Q: A glutamate ends the target's sequence, and both antibody chains reach it in the starting model. What are the molecules?

The target is a bacterial DUF7660 domain-containing protein: MDLHEQINLVDSNKKLAEFVEALQNDLLSNPEDWENTRLDLFLEAMAAWVHSMENVYKNTGGEFPNQPSWKMIADILYAAKGYE

The starting antibody Fv is: VH: EVQLVESGGGLVQPGGSLRLSCAASGFKIKDKYMNWVRQAPGKGLEWVGEIRQVASFVTTHYAESVKGRFTISRDDSKNSLYLQMNSLKTEDTAVYYCARIPPINNSPPNSPNGKDPWGQGTTVTVSS VL: DIVMTQTPLSLSVTPGQPASISCKSSQSLLDSRGHTLLNWVLQKPGQSPQRLIYEASNRASGVPDRFSGSGSGTDFTLKISRVEAEDVGVYYCMQLLNLATFGQGTKLEIK

Structure prediction before any mutation:
Amino acid sequence: MDLHEQINLVDSNKKLAEFVEALQNDLLSNPEDWENTRLDLFLEAMAAWVHSMENVYKNTGGEFPNQPSWKMIADILYAAKGYE
Amino acid sequence: EVQLVESGGGLVQPGGSLRLSCAASGFKIKDKYMNWVRQAPGKGLEWVGEIRQVASFVTTHYAESVKGRFTISRDDSKNSLYLQMNSLKTEDTAVYYCARIPPINNSPPNSPNGKDPWGQGTTVTVSS
Amino acid sequence: DIVMTQTPLSLSVTPGQPASISCKSSQSLLDSRGHTLLNWVLQKPGQSPQRLIYEASNRASGVPDRFSGSGSGTDFTLKISRVEAEDVGVYYCMQLLNLATFGQGTKLEIK
Repeated sequence: MDLHEQINLVDSNKKLAEFVEALQNDLLSNPEDWENTRLDLFLEAMAAWVHSMENVYKNTGGEFPNQPSWKMIADILYAAKGYE
Repeated sequence: EVQLVESGGGLVQPGGSLRLSCAASGFKIKDKYMNWVRQAPGKGLEWVGEIRQVASFVTTHYAESVKGRFTISRDDSKNSLYLQMNSLKTEDTAVYYCARIPPINNSPPNSPNGKDPWGQGTTVTVSS
Repeated sequence: DIVMTQTPLSLSVTPGQPASISCKSSQSLLDSRGHTLLNWVLQKPGQSPQRLIYEASNRASGVPDRFSGSGSGTDFTLKISRVEAEDVGVYYCMQLLNLATFGQGTKLEIK
């Protein structure tokens, strides 16, 4: 299953764990597709996404939630792969 | 070899439509900042718009001069970027380039992700 | 809207001599993470554009070390230490902080 498809199924801690494992396997199998392969760069991209994600929700027609969801956590981790 | 190749340009009357294509090779366009940039005859470069998928979100942005008339899309299975141009005006006459233009590039400069290529361009002429 | 202003718009240089191109933005190009979002792009005659410099000062792959970028905030400079015939073309600065905006371009010629 493509990561873009799997992320929409992340609605529990178990599904989040499965997604994180899939994300790790993607790094190991396709490192050339990753922009942020060092931990410090990954964390930098993660922080940048978290700073800007409210605008992304609003610009895509969604409501920015007051509390994180399991999918929001998966989106944060996935964005850190290649977010600026 | 990292490469972008545009196609679909041609002659069209004002009010007409064209769809430009950009085929990518040597890297996957999914998750990349992909852009269209144009250059009118004898003029400088003008940014047209961008598409990016980040996590589960797809975002597009357009220059004010084309907003509402142009639509950027991609087909990940064909590794291709598209520009649908509607309600064309004579001022849309230009060479259209596709390009990968990330604001920040953390990739090694010699890697496929570090290169940030531009295509050769495809010519659109809008005239009566 | 971020306005990008290049000076000069045209530059004629004797081969082997240095060249310097200025680019000024209407607001700081420093992002919240400390990255300066300014690129330089060269379009040689009859060719498509190519990236020269990213993040103000980093040379792109294959760009000779006679090219250097500097600056921060709103003021940026591209320098060519010894101009060669192959350097002719139009040089653009480009801001990437809020979408993208090109400067007007600087045409470099050999005299």

How do they meet?

A: That residue, target Glu84, lies against heavy-chain Tyr33, Pro103 and Ile104 and light-chain Arg33. CDR-H2 covers the target helices bearing Trp49 and Asp75. Numbering is sequential along each chain. All structures and binding effects here are computed predictions, not experimental findings.

Q: Does the heavy-chain S56D variant outperform the start, our first baseline?

A: No, it is predicted to underperform. The serine hydrogen-bonds to target Lys71 and Asp75. Aspartate may be repelled by Asp75, though the variant cannot be placed reliably.

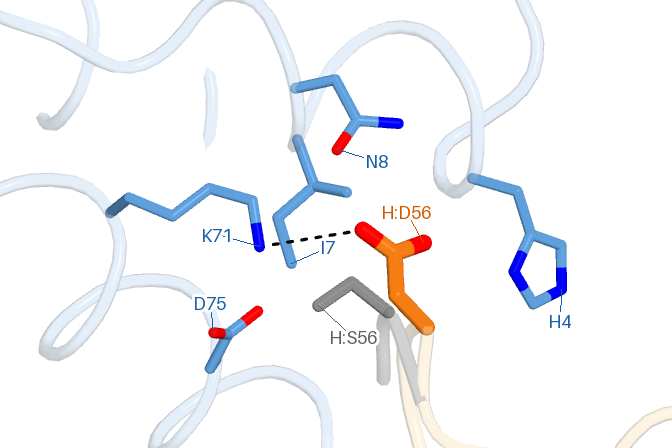
Heavy-chain S56D near target Lys71 and Asp75, with the old side chain gray, the new orange and target residues blue. Each close-up shows one of several predicted models, with close polar atoms joined by dashes; the text goes by what most predictions agree on, which may be fewer bonds.

Q: Does heavy-chain S107T improve binding?

A: No, it is roughly neutral in the model. Serine grazes target Trp34 and Glu35, and threonine rests more fully against Glu35 to no evident benefit.

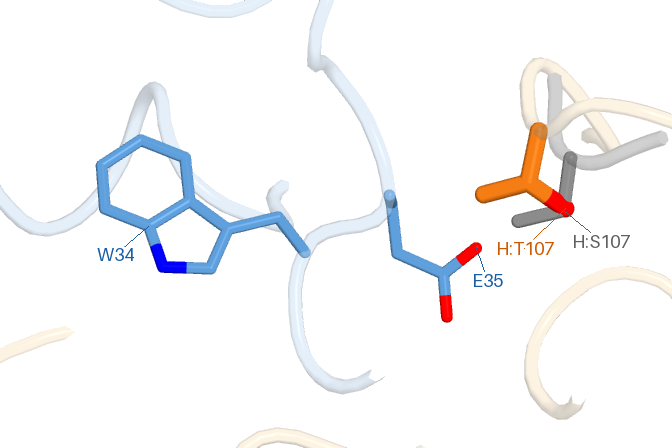
Heavy-chain S107T beside target Trp34 and Glu35.

Q: My colleague thinks heavy-chain Q53R with P102K binds more poorly than the baseline. Is that true?

A: No, it is predicted to bind far more strongly, and becomes the baseline. Heavy-chain Lys102 forms salt bridges with target Glu35 and Glu84, where proline had no stable contact. Heavy-chain Arg53 stays against target His4 without glutamine's hydrogen bond. Charge pairing plausibly helps, but neither edit is tested alone.

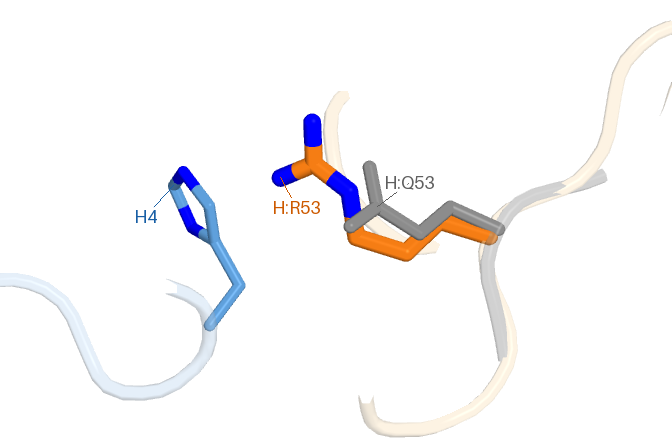
Heavy-chain Q53R beside target His4.

Q: Determine whether binding rises after heavy-chain P103K.

A: Yes, predicted binding rises, and the edit is kept. Proline leaned on target Glu84, whereas lysine hydrogen-bonds to it through its own backbone. The gain may come from the backbone NH that proline lacks.

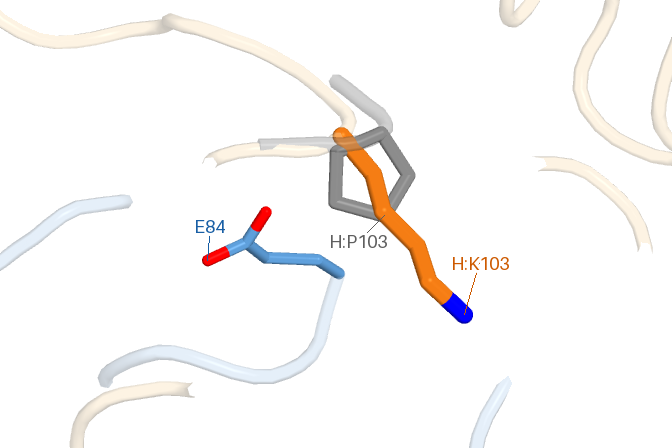
Heavy-chain P103K beside target Glu84.

Q: Do heavy-chain V54I, K102Y and S107G together help or hurt?

A: They hurt, by prediction. Isoleucine keeps valine's contacts, but tyrosine gives up the salt bridge to target Glu35, and glycine loses hydrogen bonds to target Trp34 and Glu35. Those polar losses are the likelier cause.

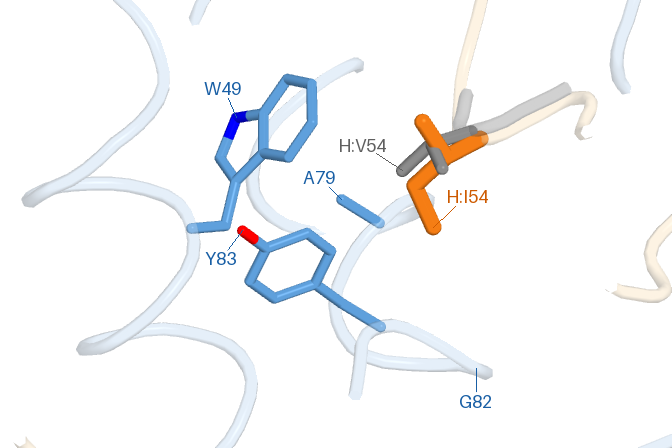
Heavy-chain V54I among target Trp49, Ala79 and Tyr83.

Q: Tell me whether heavy-chain S56H leaves binding better or worse.

A: Far worse, in the model. Histidine still bonds to target Asp75 but loses the hydrogen bond to Lys71. Heavy-chain Ala55 and Phe57 also shed contacts, suggesting that the ring displaces the loop.

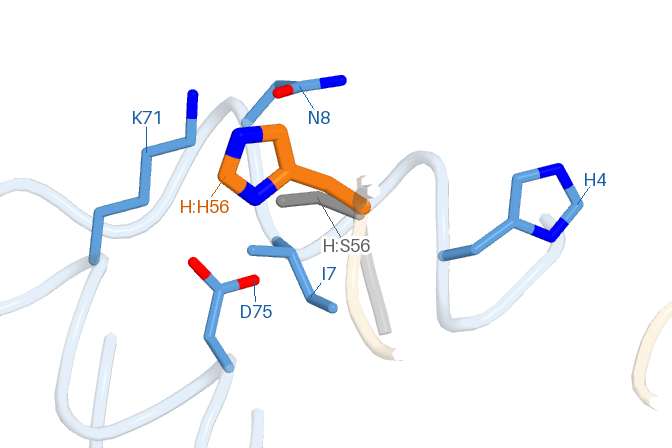
Heavy-chain S56H near target Lys71 and Asp75.

Q: Does heavy-chain D31G with K32E outperform the baseline?

A: No, it is expected to underperform badly. The aspartate paired with target Lys81 and hydrogen-bonded to Tyr78, while the lysine paired with target Asp33. Neither replacement holds a contact, so matched charges appear important here.

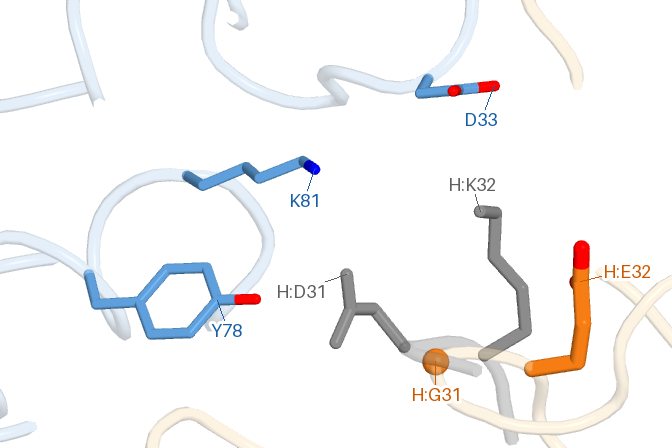
Heavy-chain D31G and K32E near target Asp33, Tyr78 and Lys81.

Q: Does combining heavy-chain S56E, S107K and P112H improve binding?

A: No, computed binding is much worse. The pose shifts, with the new glutamate lying against target Trp49 and Tyr83 instead of Lys71 and Asp75. The lysine keeps a bond to target Trp34, and the histidine finds no partner. Repulsion from Asp75 may contribute.

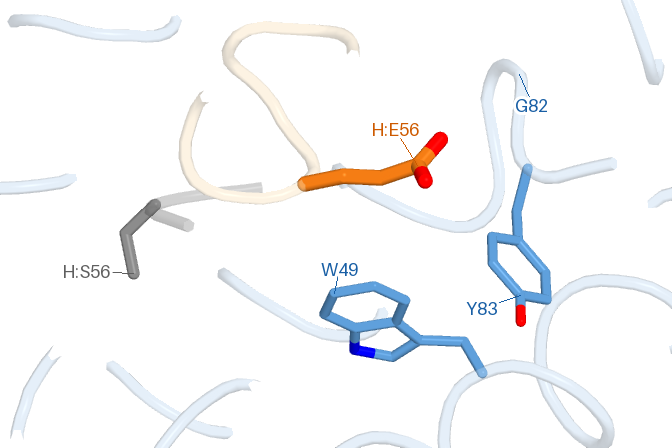
Heavy-chain S56E near target Trp49 and Tyr83, with the old binder laid onto the new pose.

Q: My colleague expects heavy-chain R53H with F57Y to weaken binding. What is your opinion?

A: The prediction agrees with your colleague. Histidine still touches target His4, while tyrosine gains hydrogen bonds to target Tyr57 and Asp75 but leaves Thr60. These contacts do not readily explain the decline.

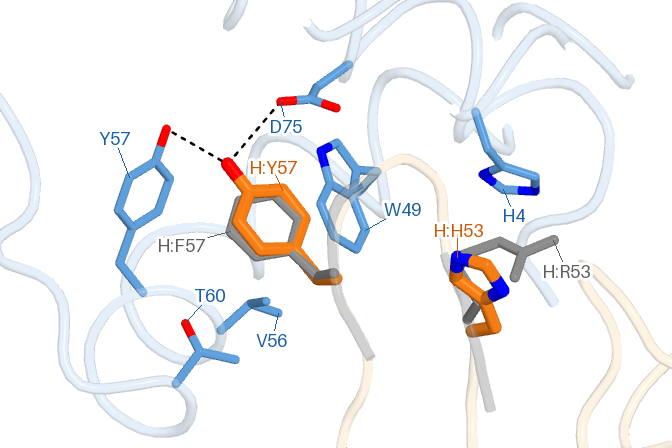
Heavy-chain F57Y and R53H with target His4, Trp49, Tyr57 and Asp75.

Q: Does binding rise after heavy-chain K32Y and R53L?

A: No, it falls in the model. Leucine retains contact with target His4, but tyrosine cannot keep the salt bridge to target Asp33, and heavy-chain Asp31 loses its bond to target Tyr78. This again suggests that the lysine's charge matters.

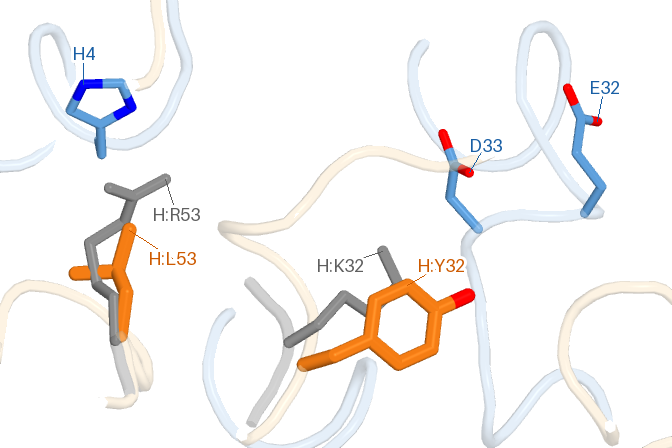
Heavy-chain K32Y and R53L near target His4, Glu32 and Asp33.

Q: Does heavy-chain S56R help or hurt?

A: Neither, by prediction, so serine stays. Arginine trades serine's hydrogen bonds for a salt bridge to target Asp75, a hydrogen bond to Asn8 and contact with Ile7. A flexible, positive side chain apparently compensates where histidine does not.

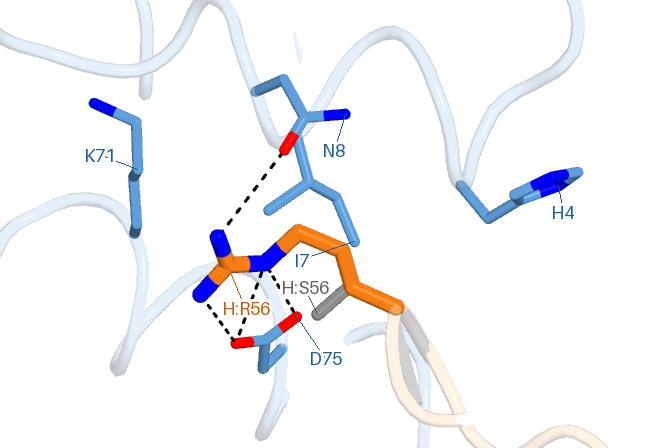
Heavy-chain S56R among target Ile7, Asn8, Lys71 and Asp75.

Q: Is binding better or worse with heavy-chain A55I and light-chain H35K?

A: Much worse, as modelled. Isoleucine adds contact with target Trp49, and lysine turns a hydrogen bond with target Glu44 into a salt bridge. However, heavy-chain Asp31 and Lys32 lose their salt bridges. Bulk replacing alanine may unseat the binder, though this round cannot separate the edits.

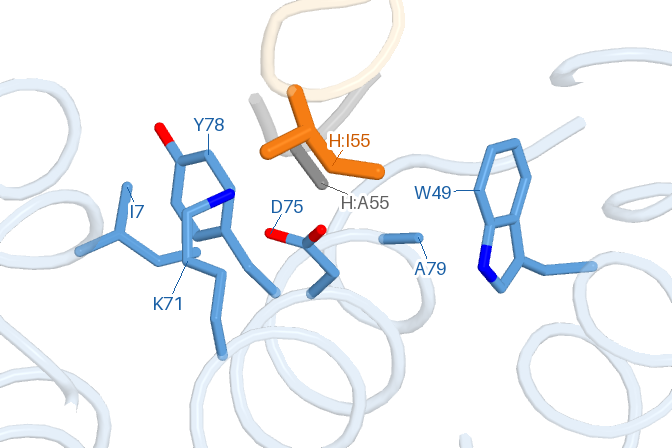
Heavy-chain A55I among target Trp49, Asp75, Tyr78 and Ala79.

Q: Does heavy-chain S56H with light-chain R33N outperform the baseline?

A: No, its predicted binding is far weaker. Histidine again costs its neighbours contacts. Asparagine reaches only target Glu44, losing arginine's hold on Ala48 and Glu84. Since S56H alone fares so poorly, the light-chain edit's share is unclear.

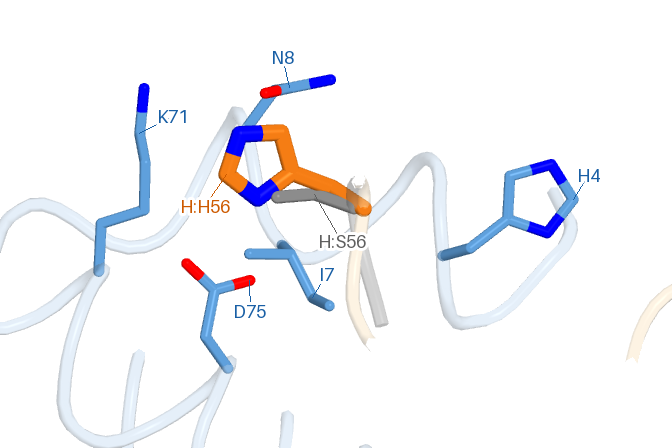
Heavy-chain S56H near target Ile7 and Asp75.

Q: Does heavy-chain V58E improve binding?

A: No, it makes modelled binding far worse. Valine only brushes target Thr60, and the variant has no dependable placement, so contacts leave the drop unexplained.

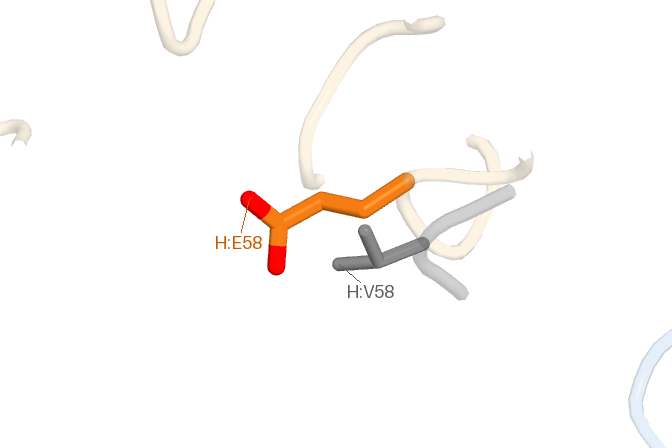
Heavy-chain V58E, with no target residue close enough to draw.

Q: Is my colleague justified in expecting poorer binding from heavy-chain G114S with D116Y?

A: No, computed binding is comparable, and the baseline stands. Neither CDR-H3 position steadily engages the target before or after.

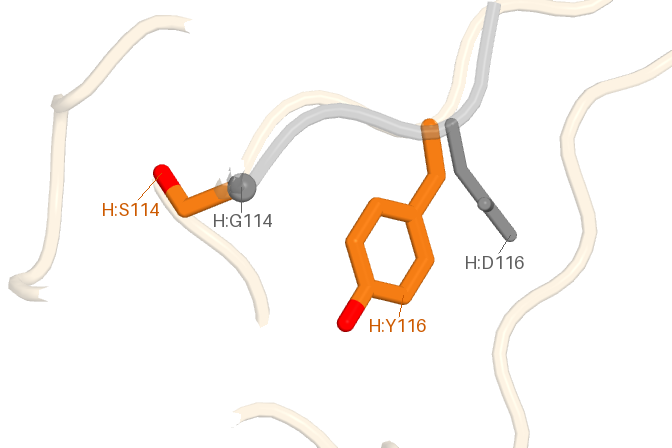
Heavy-chain G114S and D116Y, with no target residue close enough to draw.

Q: Determine whether binding rises after heavy-chain Y33H.

A: No, it is predicted to stay flat. Histidine only skims target Glu84, where tyrosine rested against it, so that contact seems dispensable. Tyrosine stays.

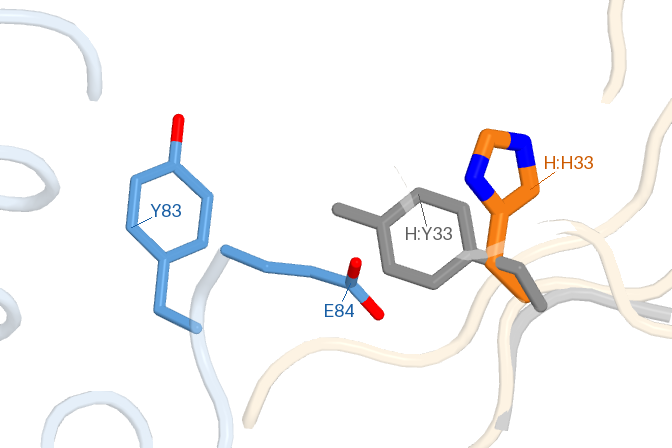
Heavy-chain Y33H near target Tyr83 and Glu84.

Q: Do heavy-chain K30L, R52K and I104L help or hurt?

A: They help in the model, and join the baseline. Heavy-chain Leu30 settles against target His4, where lysine merely grazed Asp2. Heavy-chain Lys52 drops arginine's contact with target Tyr83, while heavy-chain Leu104 preserves the contacts with target Glu84, which heavy-chain Lys102 now bridges again. The credit cannot be divided.

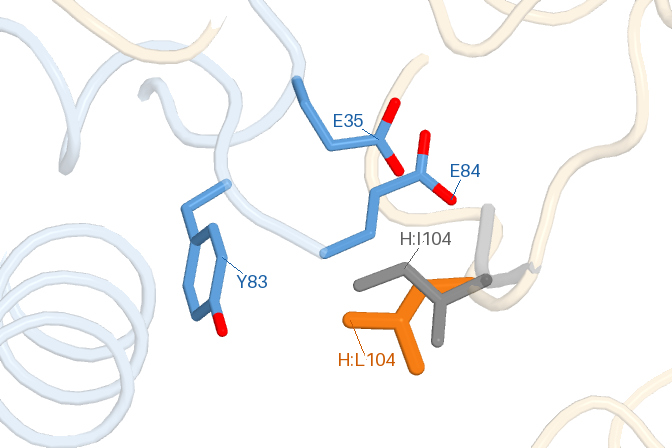
Heavy-chain I104L near target Glu35, Tyr83 and Glu84.

Q: Tell me whether heavy-chain L30H and L104D with light-chain R33F leave binding better or worse.

A: Worse, by prediction. Histidine loosens contact with target His4, and phenylalanine loses the hydrogen bond to target Glu84's backbone. Aspartate sits against target Glu35 and Glu84, plausibly repelling them, and heavy-chain Lys102 loses its bridge to the latter.

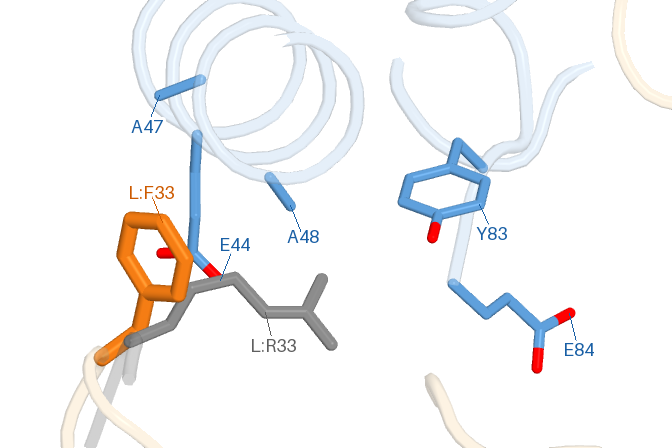
Light-chain R33F near target Glu44, Ala47, Ala48 and Glu84.

Q: Which design comes out best overall?

A: The one carrying heavy-chain K30L, R52K, Q53R, P102K, P103K and I104L. It is predicted to bind far better than the start, with a confidently modelled interface.

Its sequence is: VH: EVQLVESGGGLVQPGGSLRLSCAASGFKILDKYMNWVRQAPGKGLEWVGEIKRVASFVTTHYAESVKGRFTISRDDSKNSLYLQMNSLKTEDTAVYYCARIKKLNNSPPNSPNGKDPWGQGTTVTVSS VL: DIVMTQTPLSLSVTPGQPASISCKSSQSLLDSRGHTLLNWVLQKPGQSPQRLIYEASNRASGVPDRFSGSGSGTDFTLKISRVEAEDVGVYYCMQLLNLATFGQGTKLEIK

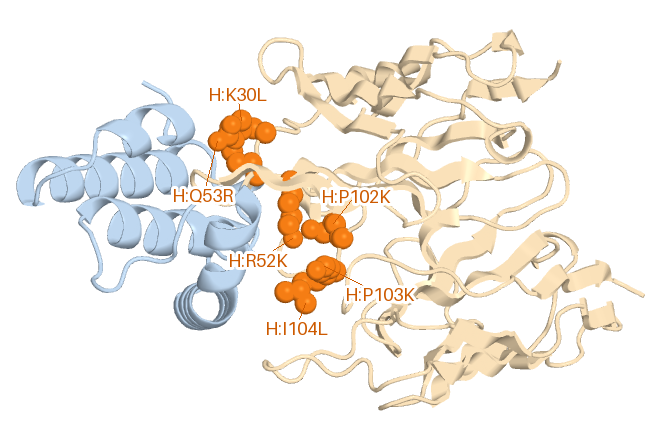
The final complex, with the target pale blue, the binder pale orange and side chains that differ from the start as orange spheres.

Q: What does this target want from a binder?

A: The predictions favor positive charge facing the target's acidic loops: heavy-chain Lys102 for target Glu35 and Glu84, and heavy-chain Lys32 for target Asp33. Heavy-chain Asp31 complements target Lys81. Target Glu84 also takes hydrogen bonds from the backbone of heavy-chain 103 and 104, and from light-chain Arg33.

Against the helices, they favor nonpolar heavy-chain Leu30, Val54, a small Ala55 and Phe57, with serine or arginine at 56. They disfavor acidic residues at heavy-chain 56 and 58, histidine at 56 and proline at 103. Less certainly, because those edits come in groups, they also disfavor bulk at heavy-chain 55 and acids at 32 and 104.